The target was a DUF1344 domain-containing protein from Hyphomicrobiales, and the sequence used may represent a single domain. The binding site lay mainly on the strands of its C-terminal portion and the adjoining loops.

Target sequence: MIGLVGLCSLAGLQATSAHAASVTNQNGEPHTLAVTEDGVKSELVVGAGETLTFCLTGCFITLPNGDRAALAGPESVELVGDGAIINR

Starting nanobody (VHH) sequence: QVQLVESGGGLVQAGGSLRLSCAASGFTSSISIMAWFRRAPGKEREFVAAITWSTGITYYADSVKGRFTISRDHAKNTVSLQMNSLRPEDTAVYYCAASTRGVVELGVPESWDYWGQGTRVTVSA

Predicted structure:
Amino acid sequence: MIGLVGLCSLAGLQATSAHAASVTNQNGEPHTLAVTEDGVKSELVVGAGETLTFCLTGCFITLPNGDRAALAGPESVELVGDGAIINR
Amino acid sequence: QVQLVESGGGLVQAGGSLRLSCAASGFTSSISIMAWFRRAPGKEREFVAAITWSTGITYYADSVKGRFTISRDHAKNTVSLQMNSLRPEDTAVYYCAASTRGVVELGVPESWDYWGQGTRVTVSA
Repeated sequence: MIGLVGLCSLAGLQATSAHAASVTNQNGEPHTLAVTEDGVKSELVVGAGETLTFCLTGCFITLPNGDRAALAGPESVELVGDGAIINR
Repeated sequence: QVQLVESGGGLVQAGGSLRLSCAASGFTSSISIMAWFRRAPGKEREFVAAITWSTGITYYADSVKGRFTISRDHAKNTVSLQMNSLRPEDTAVYYCAASTRGVVELGVPESWDYWGQGTRVTVSA
């Protein structure tokens, strides 16, 4: 696990080349993204306008309408309405 | 069914400007996002720009950022592409595309449900 956020981006720390995806919530209220990574299901709450990194080694995301998308890791995901825009 | 009709193509000198328009008709109420793609001779279609229909969020290919502007007009069901500082490498047939899906992969033509027939843009040196 690359376990450190923001403040811990130090040279020389164990920082595996990240294949993480990013998600940005373009909506005006918090939205929740369902994520399955390594068989573990979780929810990622993304605040209005917030950008988070996730999906470090690949994952599946599930939208509220039940649609799923597979991410390899370095994608940019934009939450817009109840859907998603994926930029690879 | 949705029909898309592009217009505004033509011949323009390098450094010039051109504005493309795409009119959507038919069962347009489910369109979530509209885009422009282009195909240069001998090449595959490539993503140019997109705009989400209801929220107006825009996306651009790196090669056109700062030069092209996508916009939409809800009253006319149109999307437009203002192309400034045109270069010979912008020469292509430009296609309007639309998607009604919840998940859209911008650079993947198969992610788009509807396509226009294209309008030709030629940029001379």

All structures and binding effects described here were computed, not measured. Residues were numbered sequentially along each chain, without an antibody numbering scheme.

In the starting binder, CDR3 ran alongside a target strand, with Gly102, Val104 and Leu106 forming main-chain hydrogen bonds to target Ala84 and Ile86. Ile33 of CDR1 and Thr52, Ile57 and Tyr59 of CDR2 together covered target Gln26, Glu78, Val80 and Ile85. Each mutant was built on and compared with the current lead, initially this design.

Binder Gly102, whose only contact was backbone hydrogen bonding to target Ala84, was changed to Arg. According to the structural model, this increased binding. Arg102 kept the backbone pairing and also rested against target Asn65, so the gain may have come from added contact or from a less flexible loop. The mutant became the current lead.

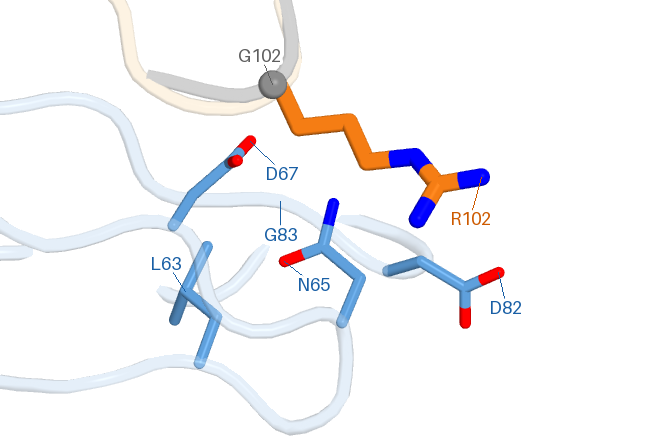
Gly102 to Arg, with the old side chain in gray, the new one in orange, and target Leu63, Asn65, Asp67, Asp82 and Gly83 in blue. The close-ups each come from a single predicted structure, whose polar contacts are dashed; the discussion ignores those that don't recur across predictions.

Glu105 to Trp replaced a CDR3 residue that lay against target Ile86 and formed a salt bridge with target Arg88. Relative to the current lead, predicted affinity was greatly lowered. The binder adopted a different pose, with Trp105 against target Leu63, Asp67, Arg68, Ala69 and Ile86. In this background, the remaining contacts were perhaps unable to hold the original pose once a bulky ring replaced the charge.

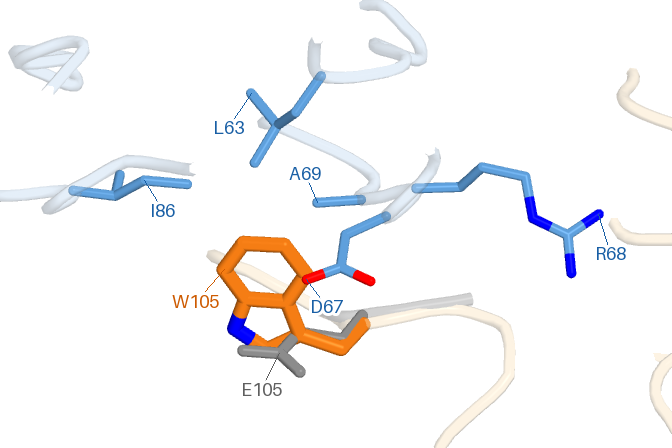
Glu105 to Trp near target Leu63, Asp67, Arg68, Ala69 and Ile86, with the earlier binder superposed on the mutant's pose.

Arg102 to Lys and Leu106 to Phe were examined together. Arg102 had engaged target Asn65 and Ala84, while Leu106 touched target Ile85 and Asn87 and paired with the backbone of Ile86. Modelled binding was sharply diminished. The mutant could not be placed reliably on the target, and this pair alone did not reveal which change was responsible.

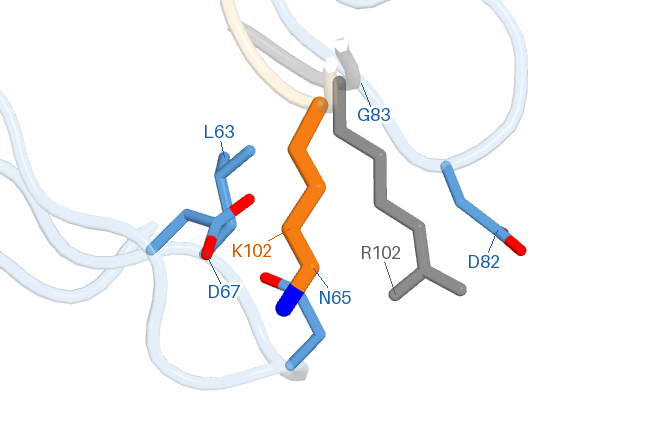
Arg102 to Lys near target Asn65, Asp67 and Asp82, with the mutant superposed on the earlier design's pose.

Arg102 to Val shortened the binder side chain that reached target Asn65. With this change, the binder was expected to bind less avidly. Val102 still touched Asn65 and paired with target Ala84, so the contacts did not explain the loss. A long, positive side chain may have better suited the nearby acidic target residues Asp67 and Asp82.

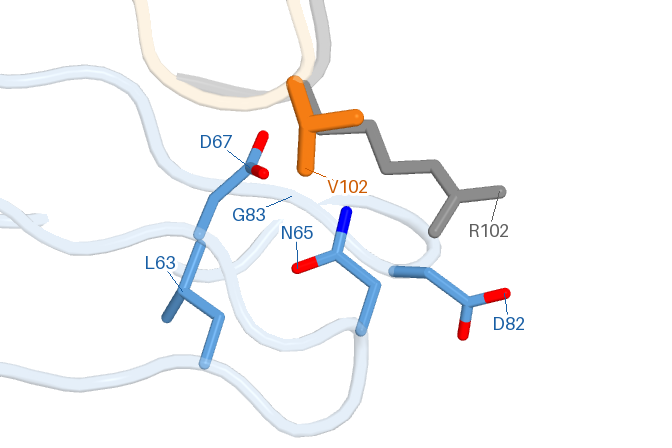
Arg102 to Val beside target Leu63, Asn65, Asp67, Asp82 and Gly83.

Binder Glu105, the partner of target Ile86 and Arg88, was changed to Pro. Judging from the model, this likely diminished binding severely. No dependable pose emerged. Besides removing the salt bridge, proline restricts the backbone, and it may have distorted the segment through which binder Val104 and Leu106 paired with the target strand.

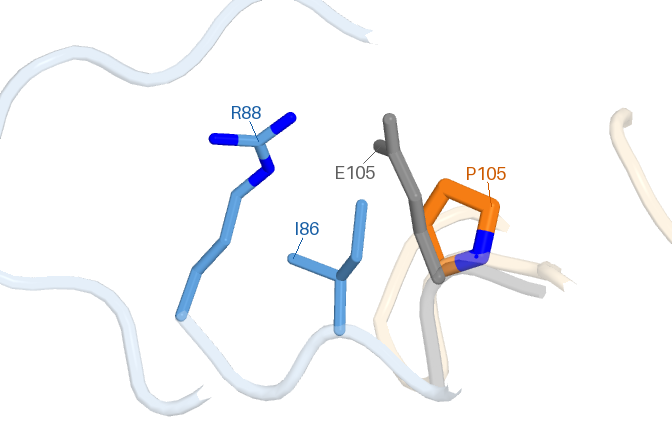
Glu105 to Pro near target Ile86 and Arg88, with the mutant superposed on the earlier design's pose.

A double mutant combined Ile57 to Asn in CDR2 with Val103 to Phe in CDR3. Ile57 had touched target Gln26 and Val80, and Val103 had touched target Leu63 and Ile86. In the structural model, the pair decreased binding. Asn57 retained only Val80, whereas Phe103 spread across target Ile61, Leu63, Asp67, Arg68, Ala69, Ala84 and Ile86. Broader contact thus did not ensure a better design. The ring may have crowded the site, although the two changes were not separated.

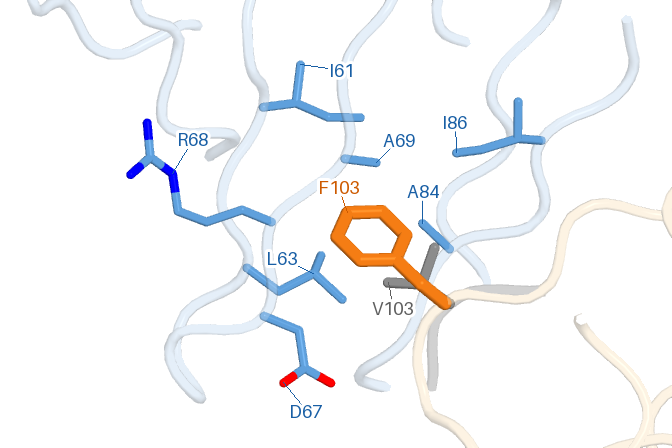
Val103 to Phe among target Ile61, Leu63, Asp67, Arg68, Ala69, Ala84 and Ile86.

Leu106 to Phe was then made alone, at the binder position that touched target Ile85 and Asn87 and hydrogen-bonded to Ile86. Computed affinity fell far below that of the current lead. The binder's placement was uncertain, suggesting that this version of the interface could not accommodate the larger, stiffer side chain. The change was by itself enough to account for the earlier loss in combination with Lys102.

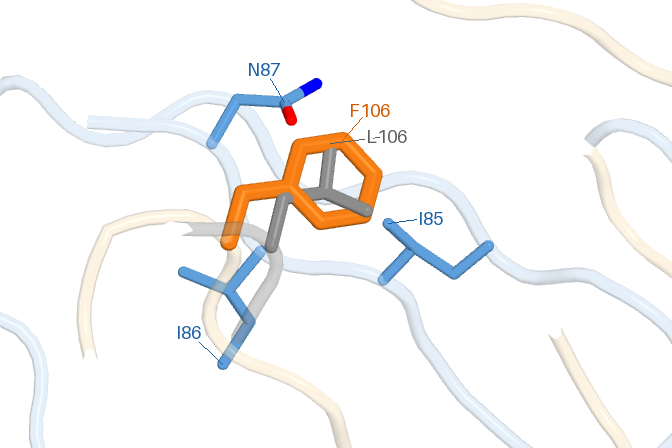
Leu106 to Phe beside target Ile85, Ile86 and Asn87.

Thr52 to Glu was examined in CDR2, where the threonine rested on target Val80. Predicted binding was diminished. Glu52 touched the same valine, so no lost contact accounted for the result. A plausible cost was placing a charged group, which prefers water, against a hydrophobic side chain.

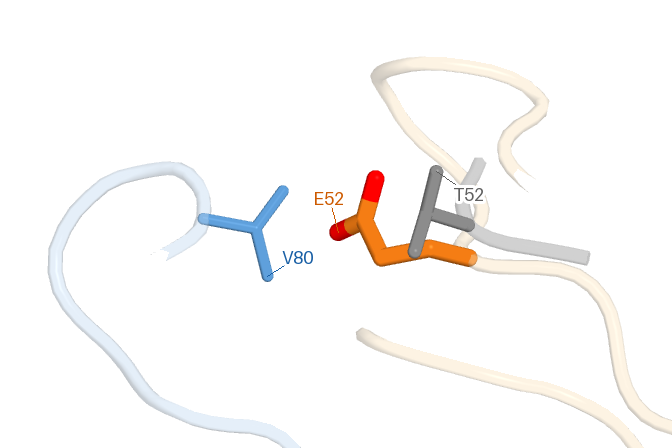
Thr52 to Glu beside target Val80.

Ser32 to Tyr altered a CDR1 residue that had no persistent contact with the target. With this change, the model suggested that the binder would bind more avidly. Tyr32 hydrogen-bonded to the backbone of target Val80 and lay against target Gly83 and Ile85. Elsewhere in the binder, Arg102 gained a backbone hydrogen bond with target Asp67 and contact with Gly83, Val103 reached Asp67, and Ile57 lost target Gln26. The ring probably supplied an additional anchor that also steadied CDR3. This mutant, carrying Tyr32 and Arg102, became the current lead.

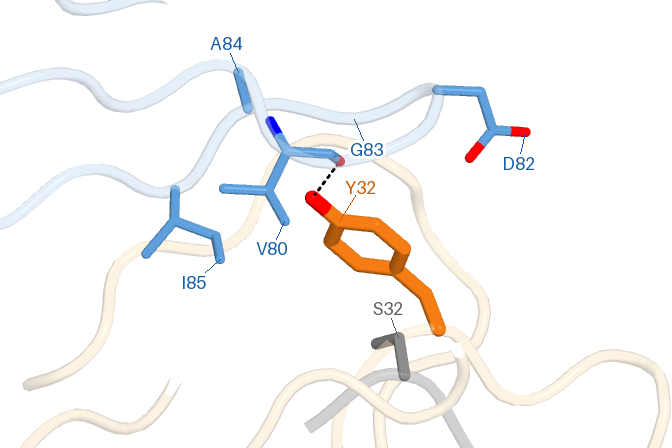
Ser32 to Tyr beside target Val80, Asp82, Gly83, Ala84 and Ile85.

Tyr32 to Phe removed the binder hydroxyl that bonded to the backbone of target Val80. From the model, this likely had little effect on binding. Phe32 lacked the hydrogen bond but still covered target Gly83 and Ile85, implying that the ring provided most of the benefit. Tyr32 was retained.

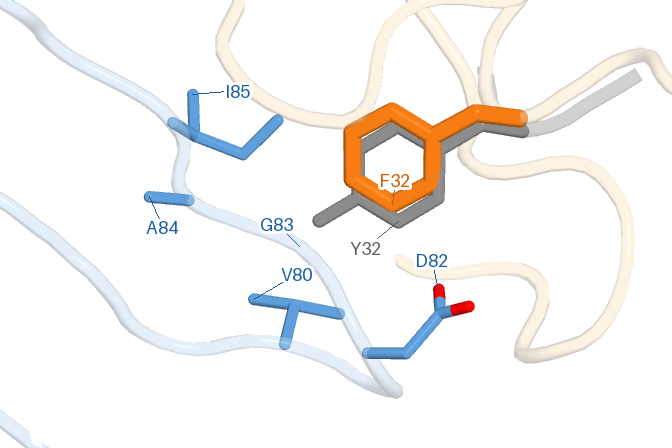
Tyr32 to Phe beside target Val80, Gly83 and Ile85.

Arg102 to Lys was next made alone. In the current lead, Arg102 touched target Asn65, Asp82 and Gly83, formed a salt bridge with Asp82, and made backbone hydrogen bonds with target Asp67 and Ala84. According to the structural model, binding was essentially unaffected. Lys102 preserved everything except the Gly83 contact, consistent with either long, positive side chain suiting this acidic patch. The current lead kept Arg102.

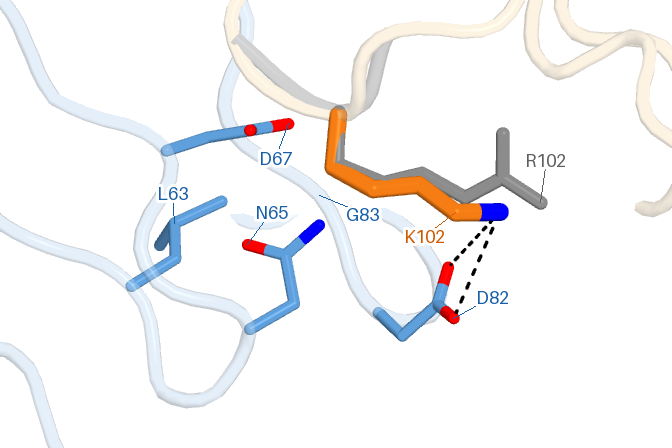
Arg102 to Lys beside target Leu63, Asn65, Asp67, Asp82 and Gly83.

Glu105 to Tyr exchanged the binder residue that touched target Ile86 and paired its charge with target Arg88. Relative to the current lead, predicted affinity was neither appreciably raised nor lowered. Tyr105 lay against target Ala69, Ile86 and Arg88 and hydrogen-bonded to the backbone of Ala70. Binder Tyr32 added bonds to the backbone of target Gly83 and Ala84, and binder Val103 reached Ala69. These gains may have offset the lost salt bridge. The change was not carried forward.

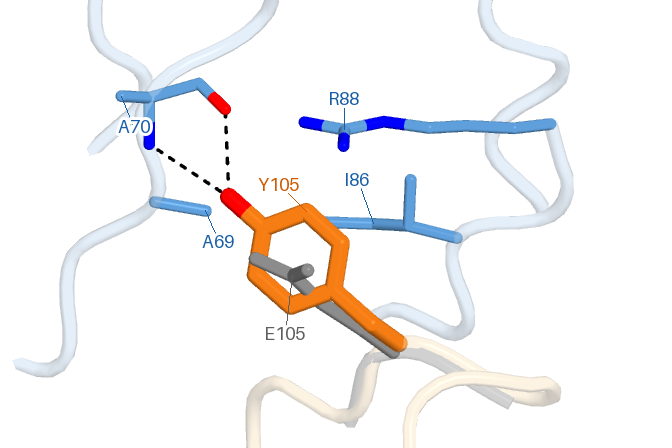
Glu105 to Tyr beside target Ala69, Ala70, Ile86 and Arg88.

Val103 to Tyr was examined where the binder's valine met target Leu63, Asp67 and Ile86. Modelled binding was greatly diminished. Tyr103 touched target Leu63, Ala69 and Ile86, while neighboring binder Arg102 lost interactions with target Asn65, Asp67 and Gly83. New contacts from binder Ile57 to target Gln26 and from binder Val104 to target Ile85 did not compensate. The ring may have been too large for CDR3 to seat properly, in keeping with the mutant that contained Phe103.

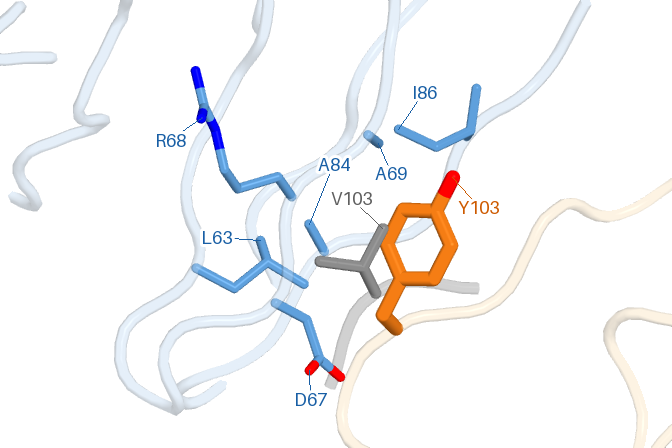
Val103 to Tyr among target Leu63, Asp67, Ala69 and Ile86.

Binder Tyr32, which bonded to target Val80 and covered target Gly83 and Ile85, was changed to Glu. The resulting binder was expected to bind far less avidly. Glu32 made no lasting contact with the target. A carboxylate probably could not replace the ring's packing, and it may also have been repelled by target Asp82.

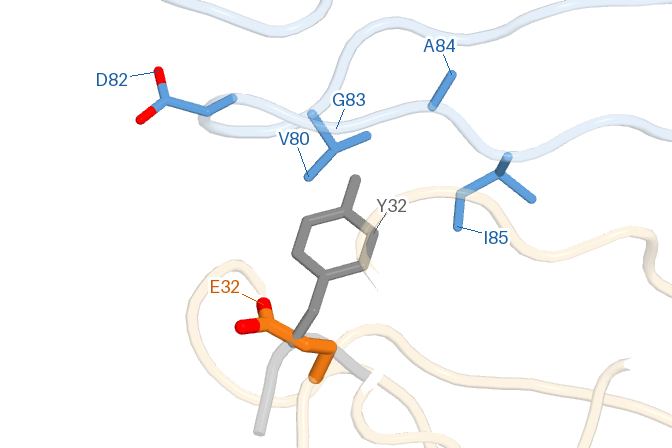
Tyr32 to Glu with target Val80, Asp82, Gly83 and Ile85.

Leu106 to Phe was repeated in the binder now carrying Tyr32, where the leucine still touched target Ile85 and Asn87 and paired with Ile86. Judging from the model, binding was likely about unchanged. Phe106 kept only the Ile85 contact, which binder Tyr32 lost. These contacts did not explain the tolerance, although anchoring through CDR1 may have supported a pose that had previously been unreliable. Leu106 was retained.

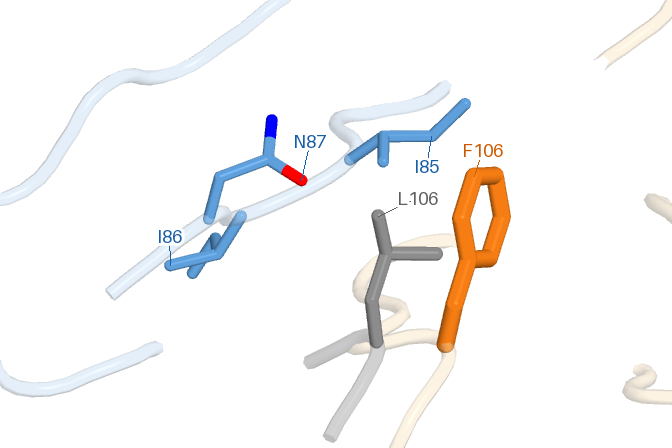
Leu106 to Phe with target Ile85, Ile86 and Asn87.

Ile57 to Asn was combined with Glu105 to Trp. In the current lead, Ile57 touched only target Val80, and Glu105 met target Ile86 and formed its salt bridge with Arg88. According to the structural model, the pair increased binding. Asn57 stayed on Val80, and Trp105 lay against target Leu71, Glu75, Ile86 and Arg88. With Tyr32 present, the indole may have been able to bury this surface without redirecting the binder, but neither change was isolated in this background and the gain could not be assigned to one. Both were carried into the current lead.

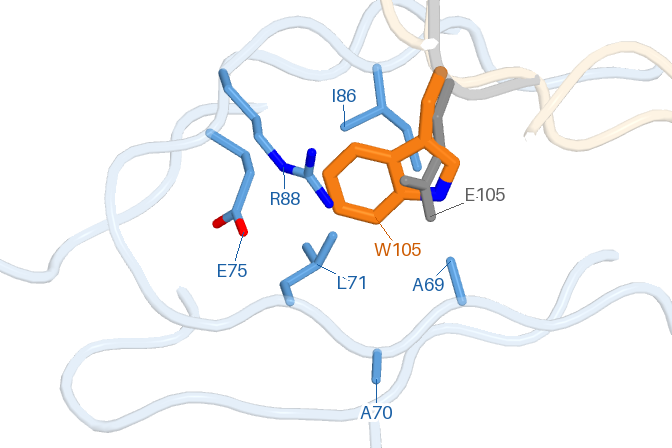
Glu105 to Trp among target Leu71, Glu75, Ile86 and Arg88.

Tyr32 to Arg replaced a binder residue that now bonded to the backbone of target Val80 and Gly83 and lay on Gly83 and Ile85. Relative to the current lead, computed affinity was greatly lowered. The binder moved to another pose, in which Arg32 only grazed target Ala72. As with glutamate, a flexible, charged side chain appeared to be a poor substitute for the ring.

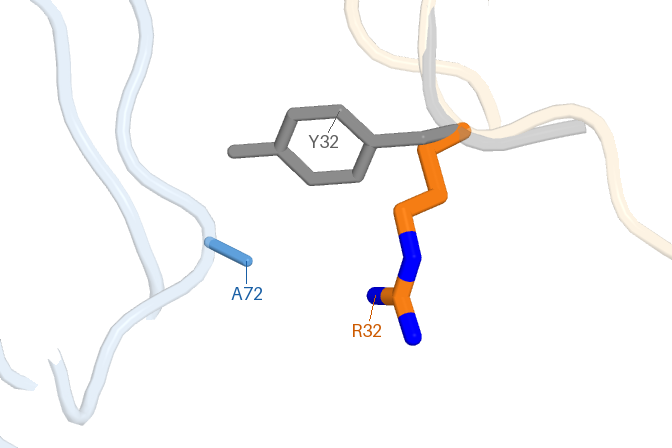
Tyr32 to Arg with target Ala72, the earlier binder being superposed on the mutant's pose.

Tyr32 to Phe was revisited in the binder carrying Asn57 and Trp105, removing the hydroxyl that bonded to target Val80 and Gly83. From the model, this likely had no appreciable effect on binding. Phe32 remained against target Gly83 and Ile85, again suggesting that aromatic packing mattered more than the hydrogen bonds. Tyr32 was kept.

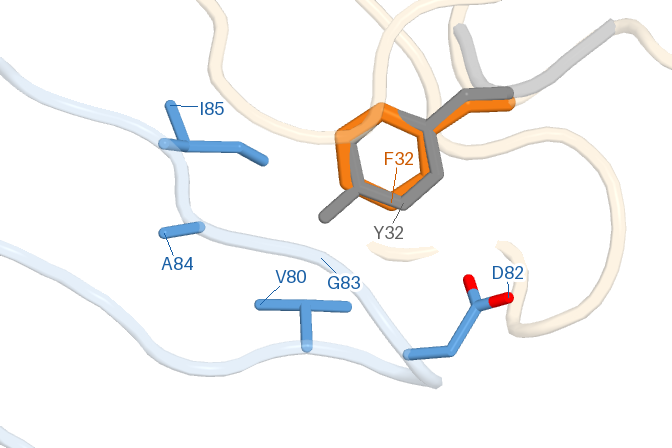
Tyr32 to Phe with target Val80, Asp82, Gly83, Ala84 and Ile85.

The best design in the series carried Ser32 to Tyr, Ile57 to Asn, Gly102 to Arg and Glu105 to Trp. It was predicted to bind far better than the starting nanobody, and its interface was modelled with confidence.

Final nanobody sequence: QVQLVESGGGLVQAGGSLRLSCAASGFTSSIYIMAWFRRAPGKEREFVAAITWSTGNTYYADSVKGRFTISRDHAKNTVSLQMNSLRPEDTAVYYCAASTRRVVWLGVPESWDYWGQGTRVTVSA

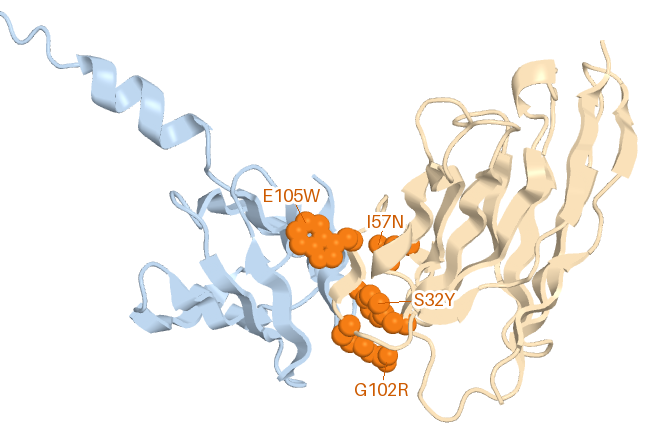
The whole final complex, with the target in pale blue, the binder in pale orange and the side chains that differ from the start as orange spheres.

Overall, the predictions favored a binder that paired its CDR3 backbone, at positions 102, 104 and 106, with target Ala84 and Ile86, and that placed an aromatic ring, Tyr or Phe, at position 32 over target Gly83 and Ile85. They favored a long, positive residue at binder position 102 near target Asp67 and Asp82, and a compact valine at 103 against target Leu63. Binder Ile33, Thr52 and Tyr59 completed the surface over target Glu78, Val80 and Ile85. Once Tyr32 was present, position 105 accepted Glu or Tyr, and the best result combined Trp there with Asn57. Leucine was the safer residue at 106.

The predictions disfavored charged residues at binder position 32, Glu at 52, Val at 102, Tyr and possibly Phe at 103, and Pro at 105. Trp105 and Phe106 were both strongly disfavored in binders lacking Tyr32, which suggested that bulky rings in this part of CDR3 were best avoided unless the rest of the interface was well anchored.